# Designing a minibinder against a Capsicum DUF674 domain-containing protein

Target sequence: MTTTSDTKLSMKLLIDTNAGKLLFAEAEKDCVDFLFQILSLPAGTVMRLLKEKGMCGSLPNLYESVENLKDTYIQSNQCKDILLKPKKLMYVAPPVASGSAVPATKGFVKDVVTYMVTDDLAVKPMSTISCVALLNKFNVKDVGVLEELVVSFGMEEALELLKASLESKSVLTSVFRSHIKVEK

Starting binder: QYYSFAEMIKPYLREIFLKLLERLLKMVDEAEEDDEDDEEIEEVREQIEAMIRDLREYMAEQQ

Computed backbone of the complex, before any changes:
């Protein structure tokens, strides 16, 4: 049976059902590669030039996540350079030399690693310490009220994510609002 | 030493990124109503249009 990588991206949300709040998401390589690929769009340039929405959104956190991610989690230095230096993309003749010639099919980050993605698009490797720190930050008093929810990420979710990433710090909440109960 | 934008996008994501680029282009078009002389806006429009053409070319080659 073909697995999840054939059709849709997915991630796992951790939700405090008592507060009706999203805490963070677990994501695998494919989702993280998608998120980082958003940095290759000139979205920040568009927002700067339009002067209407400013850079209050979450794209800076995504950019900083690439800067802060240890090189052991990145496929190559070329991947990091492409994401961090928003230069013109230029087509060059297909490389004939060996070595670093084929980055496109590998994506940006290592596989087999689970990543934490916060509501404002900060991305880092999952760790017990970072999870505990987030639970404390959200003042979670009872882990028994936490629920995991697997969500799919298709065309409509991607469009909402782009919009939310330019406008707010509550990106995953905006994208998956229908899955999250708000008790206020 | 740059690759095309479309080569960096996994084939199953190319349609999604095409729509993202089309959304950005629409935002640029709406903003130009107020500032037609901005050379940077025209440059970013041309960049987005080139990325869209690049993606469409690769998607046509897929099938």
């Amino acid at each position: 049976m073909t697995t999840t990588s054939d059709t849709k991206l997915s991630m796992k949300l951790l939700i405090d059902t008592n507060a009706g709040k999203l805490l963070f998401a677990e994501a695998e390589k494919d989702c993280v590669d998608f998120l980082f690929q958003i940095l290759s769009l000139p979205a920040g340039t568009v927002m700067r030039l339009l002067k209407e929405k400013g850079m209050c959104g979450s794209l800076p956190n995504l950019y900083e996540s690439v800067e802060n991610l240890k090189d052991t989690y990145i496929q190559s230095n070329q991947c990091k350079d492409i994401l961090l230096k928003p230069k013109k993309l230029m087509y060059v003749a297909p490389p004939v030399a060996s070595g670093s010639a084929v980055p496109a099919t590998k994506g940006f980050v290592k596989d087999v690693v689970t990543y934490m993605v916060t509501d404002d698009l900060a991305v880092k490797p999952m760790s017990t310490i970072s999870c505990v720190a987030l639970l404390n930050k959200f003042n979670v008093k009872d882990v028994g009220v936490l629920e995991e929810l697997v969500v799919s990420f298709g065309m409509e979710e991607a469009l909402e994510l782009l919009k939310a990433s330019l406008e707010s710090k509550s990106v995953l909440t905006s994208v998956f609002r229908s899955h999250i109960k708000v008790e206020k | 030493q740059y690759y095309s934008f479309a080569e960096m996008i996994k084939p199953y994501l190319r349609e999604i990124f095409l729509k993202l680029l089309e959304r950005l282009l629409k935002m640029v078009d709406e903003a130009e109503e107020d500032d037609e002389d901005d050379e940077e806006i025209e440059e970013v429009r041309e960049q987005i249009e080139a990325m869209i053409r690049d993606l469409r070319e690769y998607m046509a080659e897929q099938q």

All structures and outcomes here are computed, and none has been confirmed by experiment.

## Tyr2 to Leu and Leu20 to Met

These binder substitutions give a predicted gain, and the mutant becomes the working design. Met20, in the first helix, keeps leucine's contacts with the target's Leu41, Ala158 and Leu162, and trades Leu159 for Phe34. Its flexible chain may suit this hydrophobic patch. On the opening strand, Leu2 gives up tyrosine's contact with target Met90. Either change could be responsible.

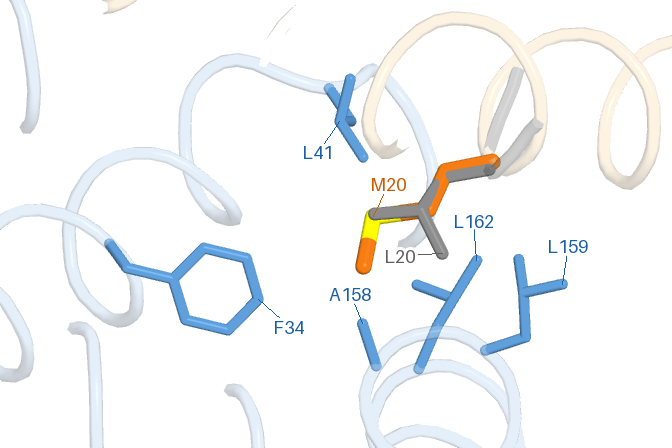
Leu20 to Met near target Phe34, Leu41 and Leu162, with the old side chain gray, the new one orange and target residues blue. Throughout, dashed lines are the polar contacts of just the one model drawn; the text counts only contacts that most of the models share.

## Tyr3 to Trp, Lys19 to Met and Glu40 to Lys

This mutant is predicted to bind more weakly. Trp3 leaves target Ala101 for Pro94 and Pro103, while positions 19 and 40 keep their partners. The binder shifts, losing the backbone hydrogen bond from its Glu7 to target Ala104 and bringing its Lys10 near the like-charged target Lys29. The larger ring may force this movement.

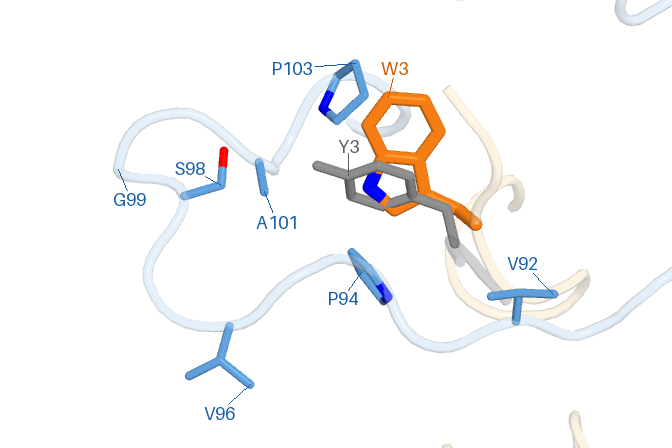
Tyr3 to Trp near target Pro94, Ala101 and Pro103.

## Lys19 to Arg and Met27 to Arg

Predicted binding is essentially unchanged, so the working design stays. Arg19 lies against target Met155 and Leu159, as lysine does. Arg27 keeps methionine's contacts with target Val46 and Leu50, reaches Leu166 and forms a salt bridge with Glu167. Its hydrocarbon stem apparently stands in for methionine, while the charge pair brings no evident benefit.

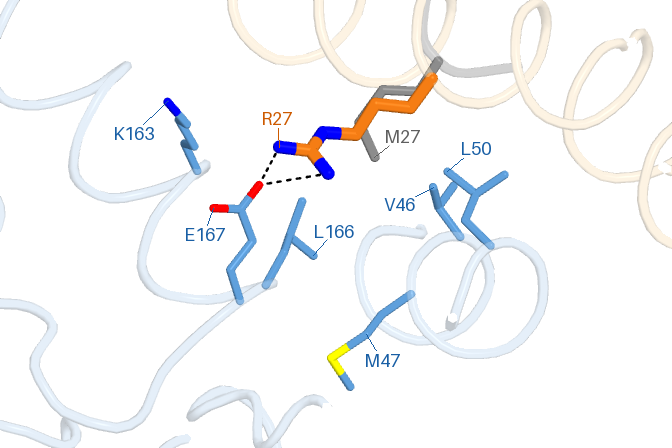
Met27 to Arg near target Val46, Leu50, Leu166 and Glu167.

## Gln1 to Leu and Val44 to Trp

The pair produces a predicted loss. In the second helix, Val44 nestles against target Pro42, Thr45 and Leu49. Tryptophan hydrogen-bonds to Thr45 and reaches Lys87 but abandons Leu49, and the binder's Glu7 loses its backbone bond. Position 1 only grazes the target either way, so excess bulk at 44 is the likelier cause.

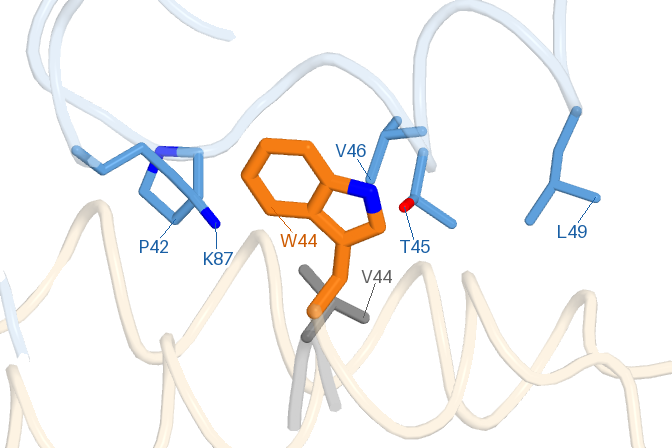
Val44 to Trp near target Pro42, Thr45, Leu49 and Lys87.

## Asp35 to Leu and Glu40 to Asp

The prediction hardly moves, and neither substitution is kept. Leu35, in the loop between the helices, settles against target Leu50 and Lys51, where aspartate only brushes Lys51. Asp40 preserves both the negative charge and the contact with target Leu49.

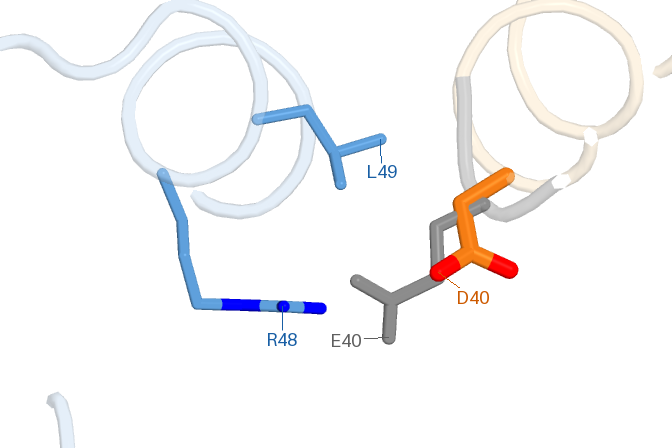
Glu40 to Asp beside target Arg48 and Leu49.

## Leu2 to Met, Leu21 to Ile and Leu24 to Trp

A large predicted loss follows, and the binder can no longer be placed reliably. In the working design, Leu21 meets target Leu41 and Leu24 meets target Ala43, while Leu2 is peripheral. A bulky ring or a branch near the backbone could disturb this fit, but there are no trustworthy new contacts to inspect.

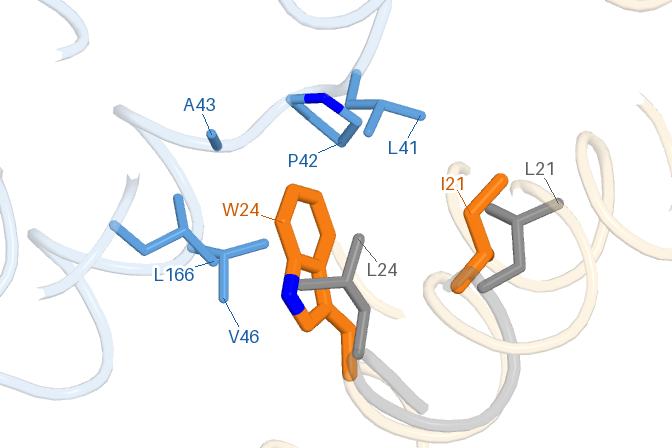
Leu24 to Trp and Leu21 to Ile near target Leu41, Ala43 and Val46.

## Lys10 to Glu and Met27 to Gly

Here the binder is predicted to bind more weakly, and its position shifts. Reversing the charge at 10 removes a salt bridge to target Asp30 and a contact with Ala104. Gly27 has no side chain to cover target Val46 and Leu50, and glycine also tends to destabilize helices. Both changes plausibly contribute.

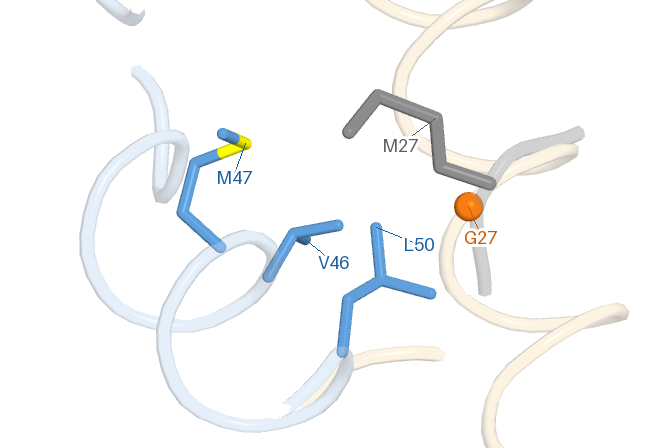
Met27 to Gly beside target Val46 and Leu50.

## Phe5 to Val, Glu7 to Asp and Tyr12 to Gln

Together these cause a large predicted loss. Phe5, in the loop after the strand, rests on target Ser40 and Leu41, whereas the smaller valine meets Tyr91 instead. Asp7 lacks the backbone bond to target Ala104, and Gln12 loses tyrosine's hold on target Thr7 and Leu9. The binder moves, perhaps because several supports go at once.

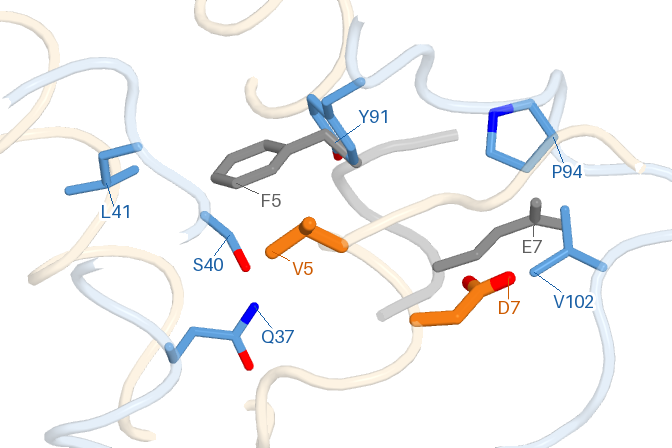
Phe5 to Val and Glu7 to Asp near target Ser40, Leu41, Tyr91 and Val102.

## Tyr3 to Phe and Tyr12 to Gly

This mutant is predicted to bind about as well as the working design, which is retained. Phe3 exchanges target Ala101 for the nonpolar Ile82 and Pro103. Gly12 surrenders the contacts with target Thr7 and Leu9. Either the ring at 12 is dispensable or Phe3 compensates.

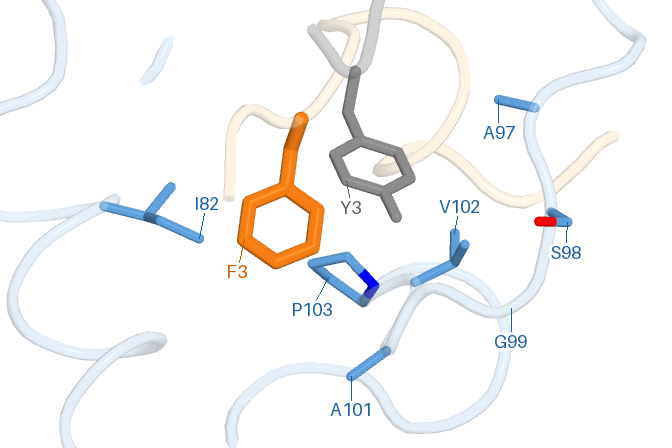
Tyr3 to Phe near target Ile82, Ala101 and Pro103.

## Leu13 to Trp, Ala50 to Ile and Met51 to Lys

The trio is predicted to bind more tightly, and all three substitutions enter the working design. Trp13 keeps leucine's contacts with target Leu9 and Phe34 and extends to Asp33. Ile50 reaches target Leu89, which alanine does not. Lys51 exchanges methionine's contacts with target Leu41 and Pro42 for a hydrogen bond to the backbone of Ser40. Broader nonpolar coverage and the new bond may share the credit.

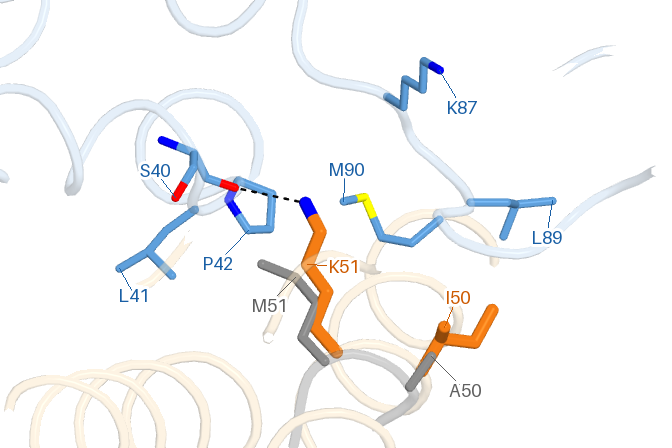
Met51 to Lys and Ala50 to Ile near target Ser40, Leu41, Pro42 and Leu89.

## Trp13 to Tyr and Tyr58 to Trp

The result is a predicted loss. Tyr13 retains target Phe34 but loses Leu9 and Asp33, and a salt bridge from binder Lys10 to Asp33 does not make up the difference. Neither residue at 58 engages the target consistently, which points toward reduced coverage at 13.

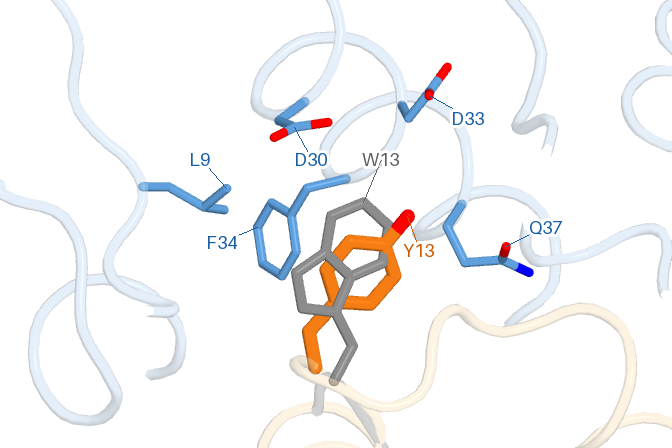
Trp13 to Tyr near target Leu9, Asp33 and Phe34.

## Ser4 to Phe and Met20 to Leu

This mutant is predicted to bind much more weakly. Restoring leucine at 20 regains target Leu159 but forfeits Phe34 and Ile38. Phe4 meets target Pro94, whereas serine skims Met90 and Tyr91. Binder Ile50 and Lys51 also lose their interactions. The result fits a preference for Met20, although Phe4 could be disruptive too.

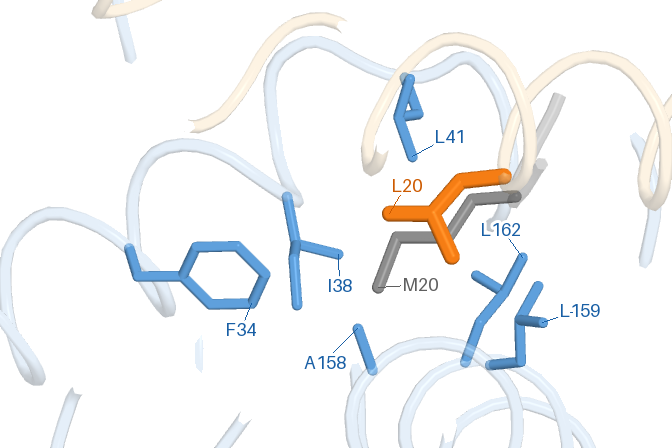
Met20 to Leu near target Phe34, Ile38, Leu41 and Leu159.

## Tyr12 to His, Trp13 to Gln and Met20 to Tyr

The predicted loss is large. His12 still touches target Thr7, but polar Gln13 only skims Leu9 and Phe34. Tyr20 leaves target Phe34, Ile38 and Ala158 for Ala43 and Leu166. Loosening the grip on Phe34 from both positions probably matters most.

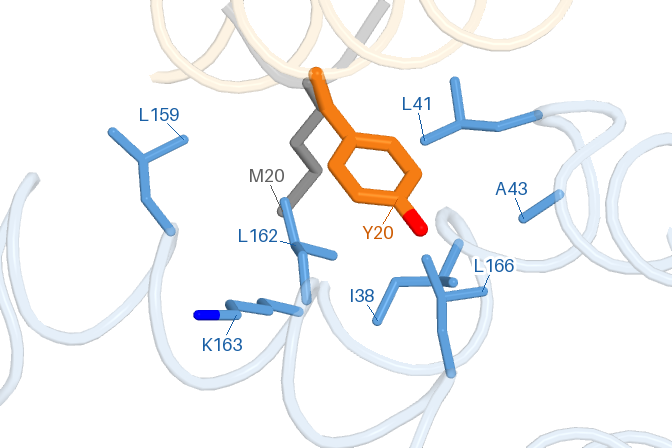
Met20 to Tyr near target Ile38, Leu41, Ala43 and Leu166.

## Glu7 to Trp, Val28 to Ile and Asp54 to Asn

Predicted binding weakens. Trp7 lies against target Val102 and Ala104, where glutamate makes only a glancing contact with Ala104. Ile28 keeps target Val46, and position 54 stays uninvolved. Binder Lys10, Arg23 and Leu24 lose contacts, so the added bulk may unsettle the wider fit.

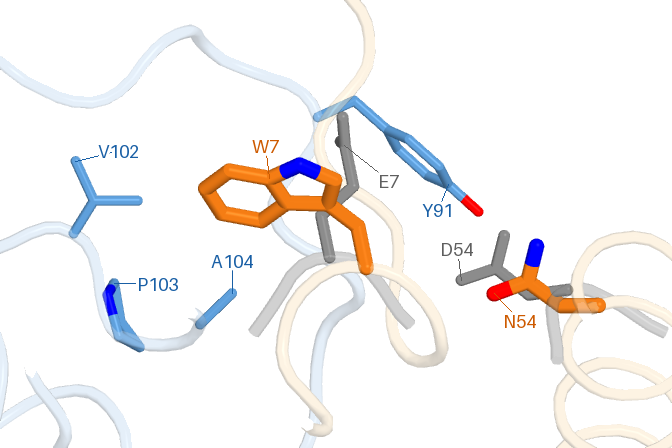
Glu7 to Trp and Asp54 to Asn, with target Tyr91, Val102 and Ala104.

## Glu15 to Tyr and Arg23 to Phe

These substitutions bring a large predicted loss. Tyr15 keeps glutamate's partner, target Met155, while Phe23 swaps target Leu159 for Leu162 and Lys163. Binder Leu24 and Met27 lose target Val46, and binder Val44 loses Pro42. The rings may wedge the helices away from their nonpolar partners.

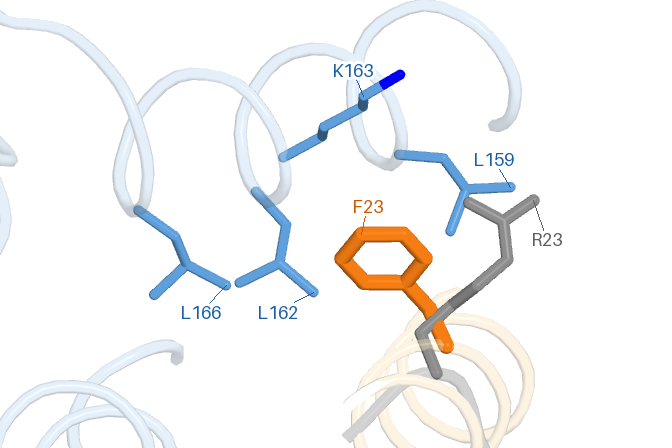
Arg23 to Phe near target Leu159, Leu162 and Lys163.

## Arg23 to Glu, Ala31 to Leu and Glu36 to Pro

This combination yields a predicted gain and becomes the working design. Leu31 keeps alanine's contact with target Leu50 and adds Leu49, a natural match for a larger aliphatic group. Glu23 touches the target more lightly than arginine, but its charge may suit nearby target Lys163. Pro36 makes no lasting contact and might stiffen the loop. Binder Lys51 loses its bond to target Ser40 and meets Pro42. The individual contributions cannot be separated.

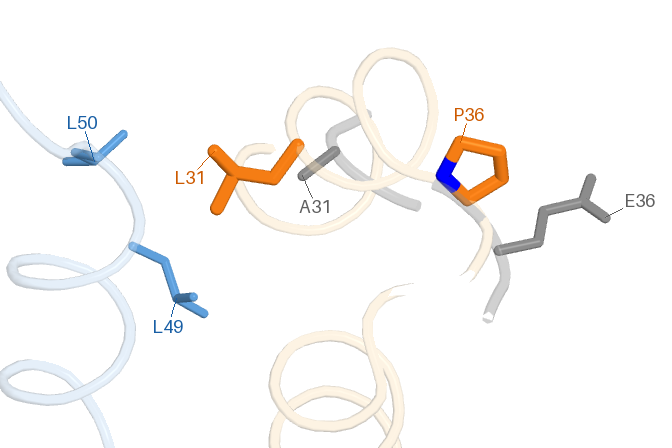
Ala31 to Leu and Glu36 to Pro, with target Leu49 and Leu50.

## Phe5 to Met, Glu15 to Trp and Glu40 to Leu

Much weaker binding is predicted. Met5 keeps target Ser40 but loses phenylalanine's contacts with Leu41 and Leu89, including a backbone hydrogen bond to Leu89. Leu40 cannot replace glutamate's salt bridge to target Arg48, and Trp15 finds no partner beyond target Met155. The lost interactions at 5 and 40 are both reasonable explanations.

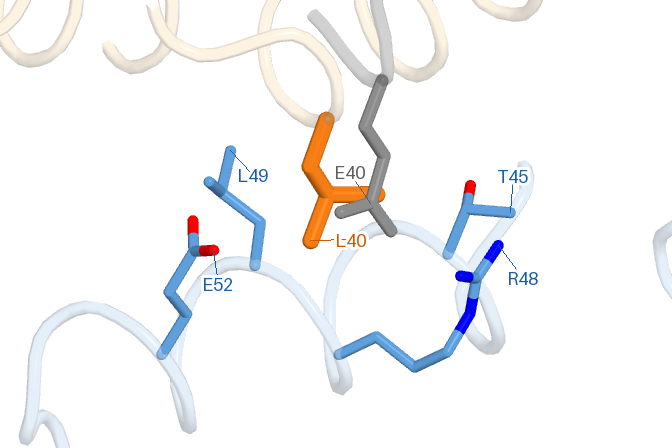
Glu40 to Leu near target Thr45, Arg48, Leu49 and Glu52.

## Leu2 to Ala, Leu24 to Met and Glu46 to Lys

The mutant shows a large predicted loss. Lys46 breaks glutamate's salt bridge to target Lys88. Met24 keeps leucine's partners and adds target Pro42, so its contacts do not explain the decline. Position 2 stays peripheral, yet binder Gln1 and Tyr3 lose their backbone bonds to target Ala93 and Tyr91. Alanine, a poorer strand former, may loosen that pairing.

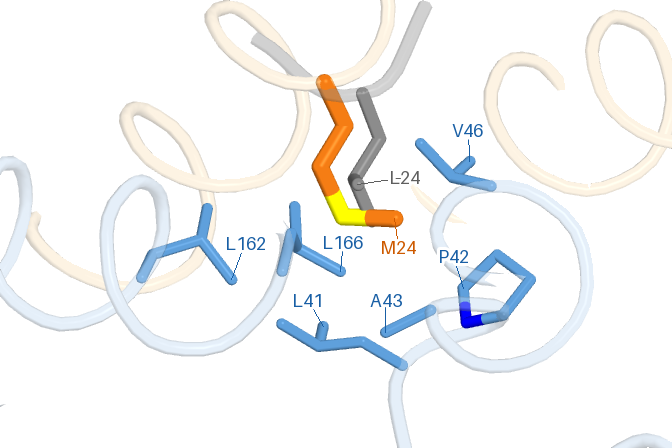
Leu24 to Met near target Leu41, Pro42, Ala43 and Val46.

## The final design

The best design carries Tyr2 to Leu, Leu13 to Trp, Leu20 to Met, Arg23 to Glu, Ala31 to Leu, Glu36 to Pro, Ala50 to Ile and Met51 to Lys. It is predicted to bind much more tightly than the starting binder, with a confidently modelled interface.

Final sequence: QLYSFAEMIKPYWREIFLKMLEELLKMVDELEEDDPDDEEIEEVREQIEIKIRDLREYMAEQQ

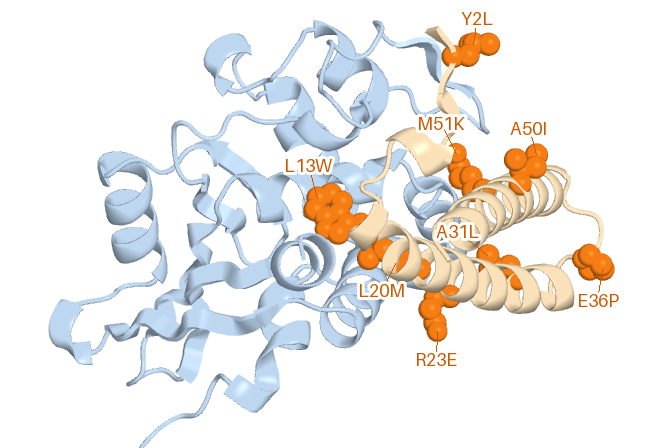
The final complex, with the target pale blue, the binder pale orange and side chains that differ from the start as orange spheres.

## What the target wants

The predictions favor a first helix that covers the target's nonpolar surface, although every substitution was tested alongside others. Broad Trp13, flexible Met20 and the unchanged Phe17 surround target Phe34. Binder Leu21 and Leu24 meet target Leu41, a long side chain at 27 covers Val46, and Leu31 reaches Leu49 and Leu50.

On the second helix, the predictions favor compact Val44 against target Pro42, Ile50 against Leu89, and Lys51, which finally hydrogen-bonds to the backbone of target Lys87 and Lys88. Acidic residues at 40 and 46 complement target Arg48 and Lys88. The opening strand should stay paired with target Tyr91 and Ala93, with aromatic Phe5 beside Leu41 and Leu89.

The predictions disfavor mutants with added aromatic bulk at 15, 20, 23, 24 or 44, reduced coverage at 5, 13 or 27, or charge reversals at 10, 40 or 46.